Nanobody mutations against a ribonuclease P protein component

The target is the ribonuclease P protein component from Ahrensia, possibly a single domain of it.

Target sequence: MMRKRAEFLSARNGVRATAKALRCEAQIVGENRDHPRIGFTVTKKNGNAVKRNRIKRRMRAAIQSAKNLKMRDGNNYVFIAKPNALTVPFVTLQSDIADLIRKSHKRLDVRPAAHNAKPDV

Starting nanobody, numbered sequentially along the chain: QVQLVESGGGSVQAGGSLRLSCAASGYTDDIFVMAWFRQAPGKGDERVAVINTIIGRTNYADSVKGRFTISQDNAKNTVYLQMNSLKPEDTALYYCASESFIPGGKYQTNWGQGTQVTVSS

Modelled complex:
């Protein structure tokens, strides 16, 4: 890579999905990867640094404990905490993650033909 | 910042086995992938194994499939490379890498210094 690929989650190539305690921004990046990229965003409106780190660790653990999430190797997934993410039961985070992945894939899969005709870069 | 420290290298006869370790320390909560690379004298770098540390998915270079196994211990922030049926052509400096998600939709790569593996016939 000739320069740092700070991969930008662009709205033109991405979709958004929402669940009870989490949101997800998912994007197709390409076929040159053999693993998904997974990120977590917890903003200052979720609390102080200690609370934000705990939310992030809960989100990570929820993905790690899940099975058959069917994340795709060519995709980026950024999970974003809603304000209630600290206090919801752990099983809610687990179900939200599965729901967000399913919704994101559905939206990525029904893209208009014009998008398919112009990914020439 | 993430620091990566490899261990477990050494000398072994062809047909033998070694197990490498890569311990991550510092700010490890955003790591989503770790990998093993090797650099043999006079050759370029080769990624021999990769693991998505969140979902556990693995991939291998064709040159090591069936002989090498990457695994993780998330409680210790450590990945391992079990190397079996070693050949003289496996002789190389083995080093690990990690990739982390950072704010702004960006990604940061961190590299270890490496551990030498020497396989004699």

All structures and binding changes here are computational predictions, not experimental observations.

1. The variant combines I54L and N59T in CDR2. Binder Ile54 rests against target Ile38, Phe40, Arg60 and Ile63, while binder Asn59 touches target Asp34 and hydrogen-bonds to its backbone. The pair is predicted to be neutral, so the starting design remains the incumbent. Leu54 trades Ile63 for Gln64, and Thr59 keeps the contact without the bond. Leucine probably suits this largely hydrophobic patch much as isoleucine does.

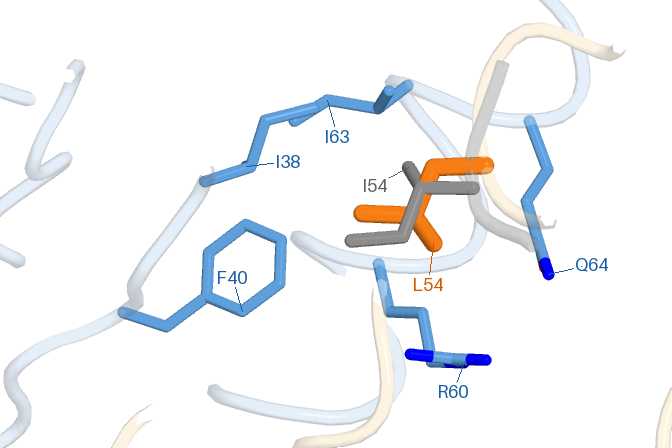
I54L with target Ile38, Phe40, Arg60, Ile63 and Gln64, showing the old side chain in gray, the new one in orange and the target in blue. In every panel, a dashed line is a polar contact in that particular model; the text follows the consensus of the predictions, so the two can differ.

2. N52L in CDR2 comes with E99Q in CDR3. Binder Asn52 hydrogen-bonds to the backbone of target Pro36, and binder Glu99 forms a salt bridge with target Arg37. This variant ranks far worse and is dropped. It cannot be placed reliably on the target, so its contacts are unknown. Leucine's side chain cannot hydrogen-bond and glutamine has no charge, so either could contribute.

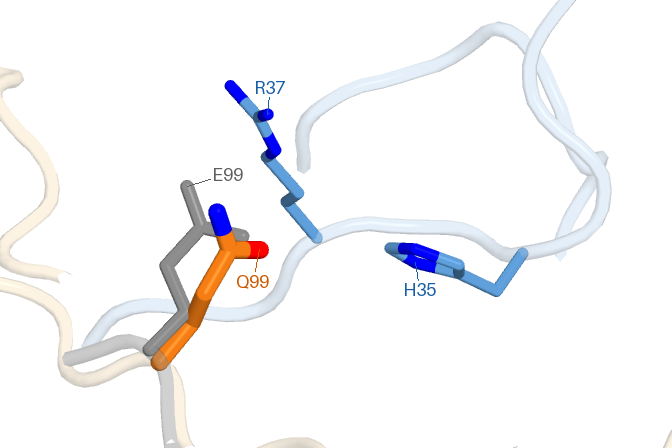
E99Q with target His35 and Arg37.

3. Y27H changes a CDR1 tyrosine that only grazes target Asn53 and Lys56. The mutation is predicted to be neutral, and the incumbent stands. His27 has no consistent target contact, which suggests that this position contributes little.

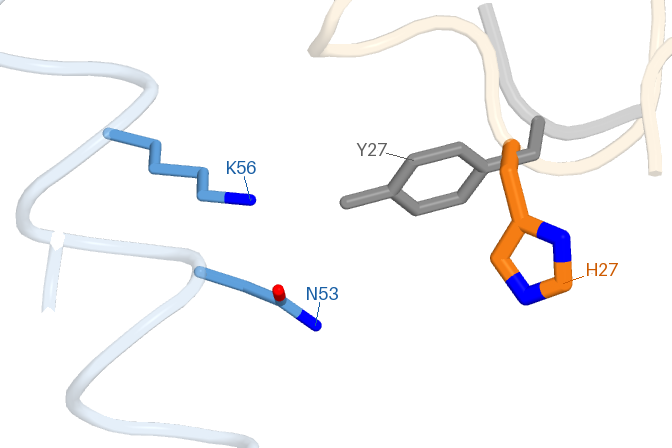
Y27H with target Asn53 and Lys56.

4. G104Y adds an aromatic ring at a CDR3 glycine with no lasting target contact. Affinity is expected to stay about the same, and the mutation is not kept. Tyr104 also finds no partner, so the added bulk apparently neither fills a pocket nor obstructs one.

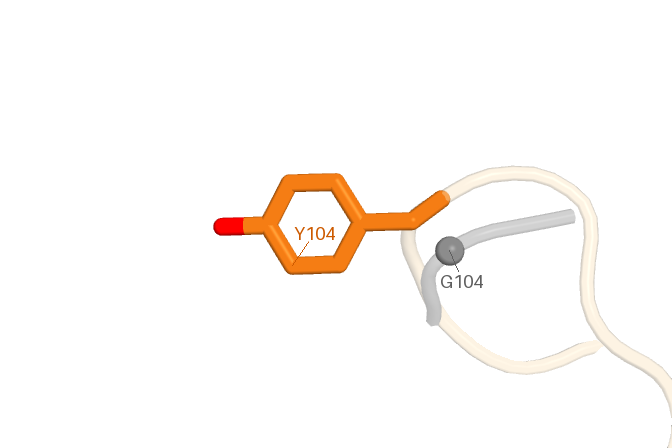
G104Y, with no target residue near enough to draw.

5. E99Y replaces the binder glutamate that pairs with target Arg37. The variant is predicted to bind more weakly and is discarded. Tyr99 makes no stable contact. A large, uncharged ring may be a poor match for this positively charged neighborhood.

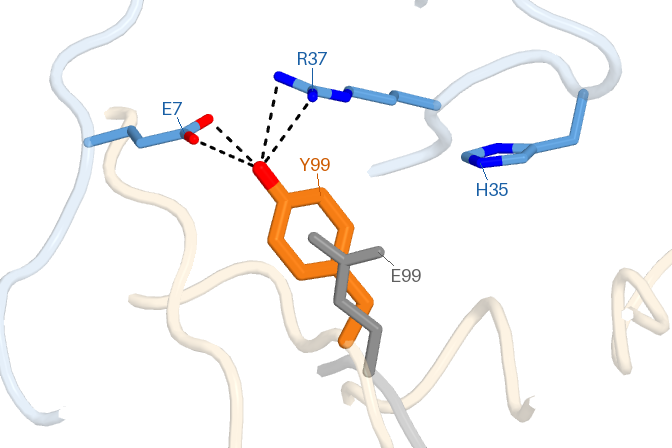
E99Y with target Glu7, His35 and Arg37.

6. Y107V shrinks a CDR3 residue that lies against target Arg37 and hydrogen-bonds to target Asn76. It ranks level with the incumbent, which stays. Val107 still touches Arg37 but loses the bond, while several other binder contacts adjust. The tyrosine hydroxyl therefore seems dispensable.

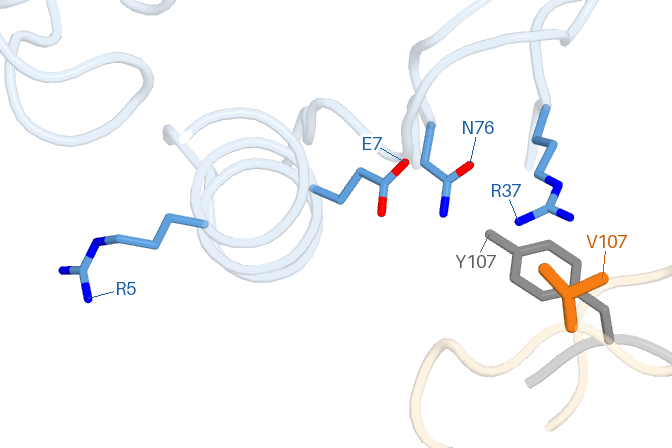
Y107V with target Arg5, Glu7, Arg37 and Asn76.

7. I54F and G105F introduce two phenylalanines. Binder Ile54 occupies the patch around target Phe40, and Gly105 in CDR3 merely brushes target Ala6. Together they are expected to reduce affinity, and neither is retained. The nanobody shifts, with Phe54 now against target Gly39, Phe40 and Arg60, and Phe105 against Gly14, Val15, Arg16, Glu25 and Gln27. CDR1 loses its salt bridge to target Lys56 and its backbone hydrogen bonds to Arg60. That loss may outweigh the new packing, though neither mutation can be singled out.

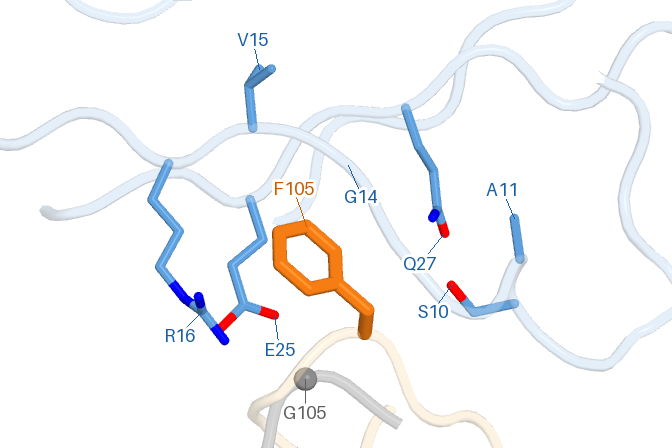
G105F, with the old binder overlaid on the new pose, beside target Ser10, Ala11, Gly14, Val15, Arg16, Glu25 and Gln27.

8. E99D shortens by one methylene the binder side chain that forms the salt bridge with target Arg37. The mutation is predicted to be beneficial, and this variant becomes the incumbent. Asp99 has no persistent target contact, so the contacts do not explain the gain. Since aspartate and tyrosine both lose the bridge with opposite outcomes, a compact negative charge near Arg37 may matter more than the bridge itself.

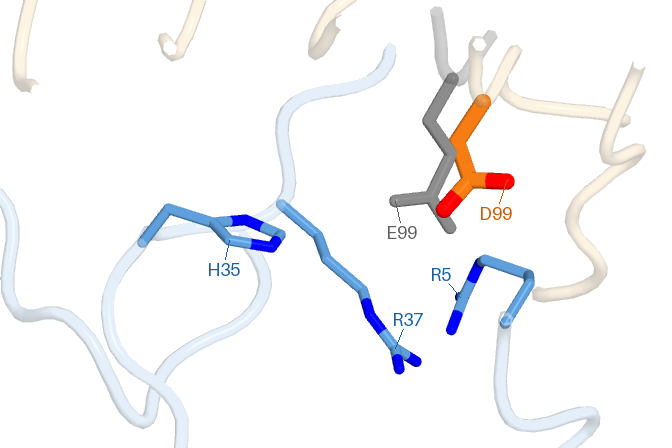
E99D with target Arg5, His35 and Arg37.

9. N52G and N59D alter the binder asparagines that hydrogen-bond to the target backbone at Pro36 and Asp34, respectively. The combination is predicted to be strongly deleterious, and the E99D incumbent stands. Gly52 only skims target His35, and Asp59 bonds to His35 in place of Asp34. Removing the side chain at 52 may leave a gap, while the new carboxylate at 59 may be repelled by Asp34.

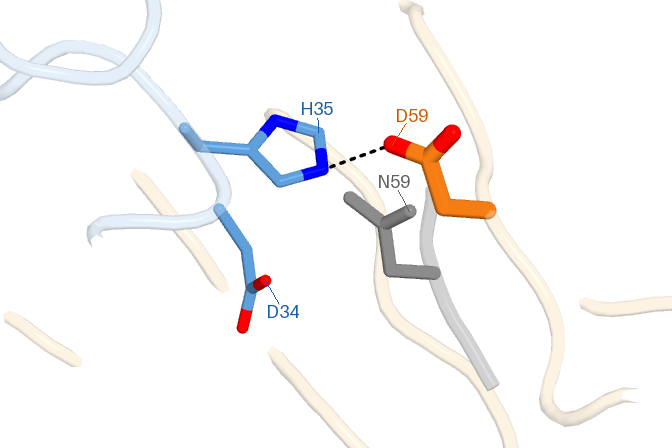
N59D with target Asp34 and His35.

10. N52H is paired with F101H. Binder Asn52 bonds to the backbone of target Pro36, and Phe101 in CDR3 covers target Gly39, Phe40 and Val78. The variant ranks better, so both histidines join Asp99 in the new incumbent. His52 preserves the hydrogen bond and adds packing against target His35, Pro36 and Ile38, while His101 keeps Gly39 and Val78 but loses Phe40. A ring that both packs and bonds at 52 is a plausible source of the gain, but the two mutations are not separated.

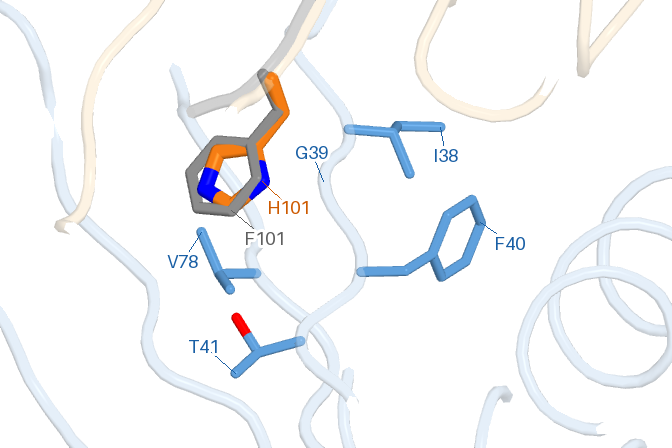
F101H with target Ile38, Gly39, Phe40, Thr41 and Val78.

11. T109Y enlarges a CDR3 threonine that has no regular contact with the target. This mutation is expected to hurt and is left out. Tyr109 only just reaches target Arg37, and the contacts offer no clear reason for the decline.

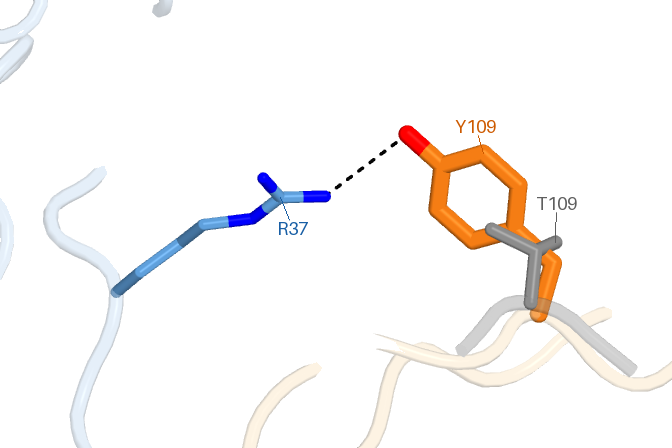
T109Y with target Arg37.

12. The variant carries R57Y in CDR2 and Y107Q. Binder Arg57 forms a salt bridge with target Asp73 and bonds to the backbone of Asp34, while binder Tyr107 lies against target Arg37 and Asn76. It is predicted to bind much more weakly, so the incumbent is unchanged. Tyr57 keeps the backbone bond and touches Asp34 and His35, but the salt bridge disappears, as does binder Asn59's bond to the Asp34 backbone. Gln107 bonds to Arg37 and leaves Asn76. Losing a positive charge between two target aspartates is a likely cost, although Gln107 may also contribute.

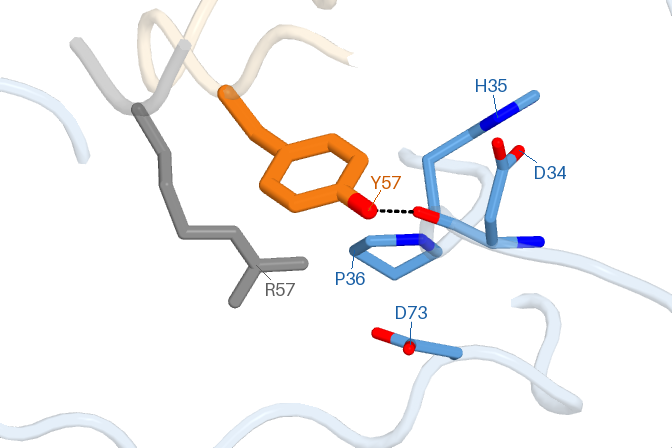
R57Y with target Asp34, His35, Pro36 and Asp73.

13. F32R in CDR1 accompanies Y107H. Both original binder rings lean on target Arg37, and Tyr107 also touches Asn76. The pair ranks far worse and is rejected. No trustworthy binding geometry emerges, so any explanation is tentative. An arginine at 32 could be repelled by Arg37, but the effect of His107 cannot be separated from it.

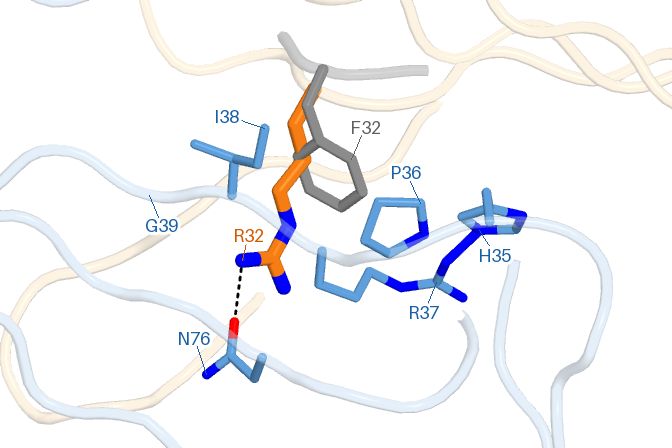
F32R with target His35, Pro36, Arg37, Ile38, Gly39 and Asn76.

14. I31D in CDR1 is combined with N59P. The backbone of binder Ile31 hydrogen-bonds to target Arg60, and binder Asn59 now bonds to both the backbone and side chain of target Asp34. A large reduction in affinity is expected, and the incumbent stays. Asp31 has no steady partner, Pro59 touches Asp34 without bonding, and binder Asp29 loses its packing against target Arg57. Binder Asp99 gains a salt bridge to Arg37, which is evidently not enough. Proline cannot donate a hydrogen bond and may distort the backbone, though Asp31 could equally be unsettling CDR1.

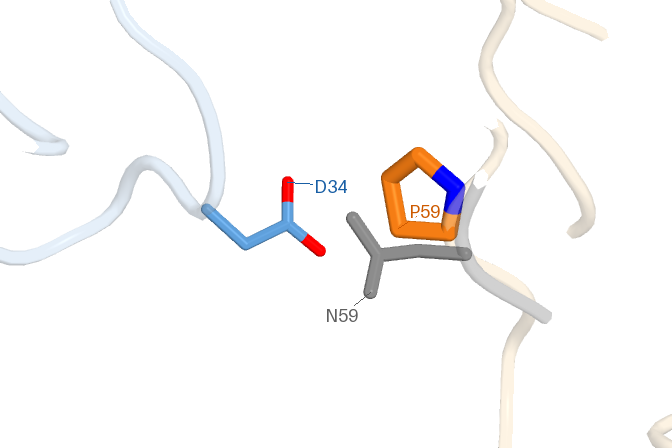
N59P with target Asp34.

15. G105F and Y107F both lie in CDR3. In the incumbent, Gly105 has no stable target contact, and Tyr107 rests on target Arg37 and Asn76. The pair is expected to enhance affinity, and both mutations enter the new incumbent. The nanobody shifts, spreading Phe105 over target Glu25, Ala26, Gln27, Asn76 and Val78, while Phe107 adds target Leu9 to its existing partners. Unlike in variant 7, CDR1 keeps its bonds to Lys56 and Arg60. Added aromatic packing with those anchors intact probably explains the gain, although neither mutation is tested alone.

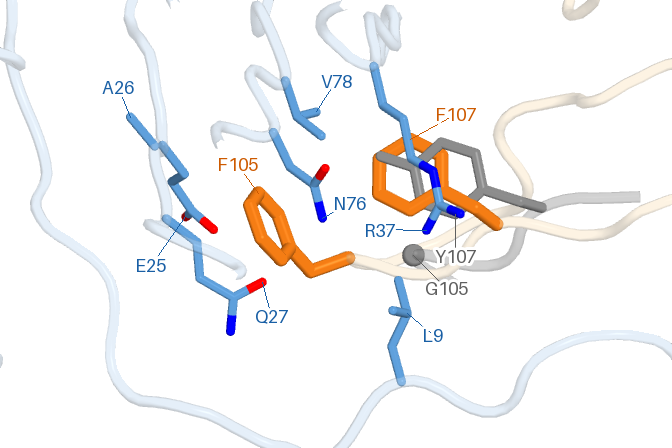
Y107F and G105F with target Leu9, Glu25, Ala26, Gln27, Arg37, Asn76 and Val78.

The best design overall is variant 15, carrying N52H, E99D, F101H, G105F and Y107F. It ranks far better than the starting nanobody, and its interface is predicted with confidence.

Final sequence: QVQLVESGGGSVQAGGSLRLSCAASGYTDDIFVMAWFRQAPGKGDERVAVIHTIIGRTNYADSVKGRFTISQDNAKNTVYLQMNSLKPEDTALYYCASDSHIPGFKFQTNWGQGTQVTVSS

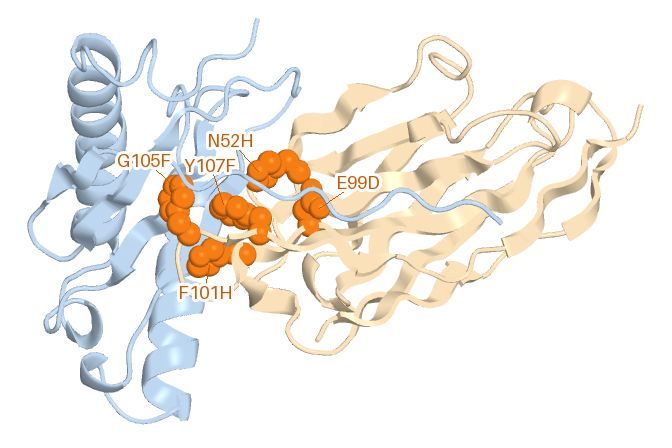
The whole final complex, with the target in pale blue, the binder in pale orange and the side chains that differ from the start as orange spheres.

The predictions favor a binder that holds the target's basic helix through a salt bridge from Asp30 to Lys56 and hydrogen bonds from residues 29, 31 and 53 to Arg60. Beside these, binder position 54 suits a branched aliphatic side chain against target Ile38 and Phe40. The target loop from Asp34 to Pro36 favors polar partners: a histidine at 52 that both packs and bonds, an asparagine at 59, and arginines at 47 and 57 to pair with target Asp34 and Asp73.

Around target Arg37, the predictions favor phenylalanines at binder positions 32 and 107 and a short acidic residue at 99, though 107 also tolerates valine. Rings at 101 and 105 cover the neighboring target strands around Val78. The mutations tried at 27 and 104 offer no predicted gain.

Tyrosine at 99 or 109 is disfavored on its own. With less certainty, because they appear only in paired mutations, the predictions also argue against leucine or glycine at 52, phenylalanine at 54, losing the charge at 57, aspartate or proline at 59, aspartate at 31 and arginine at 32.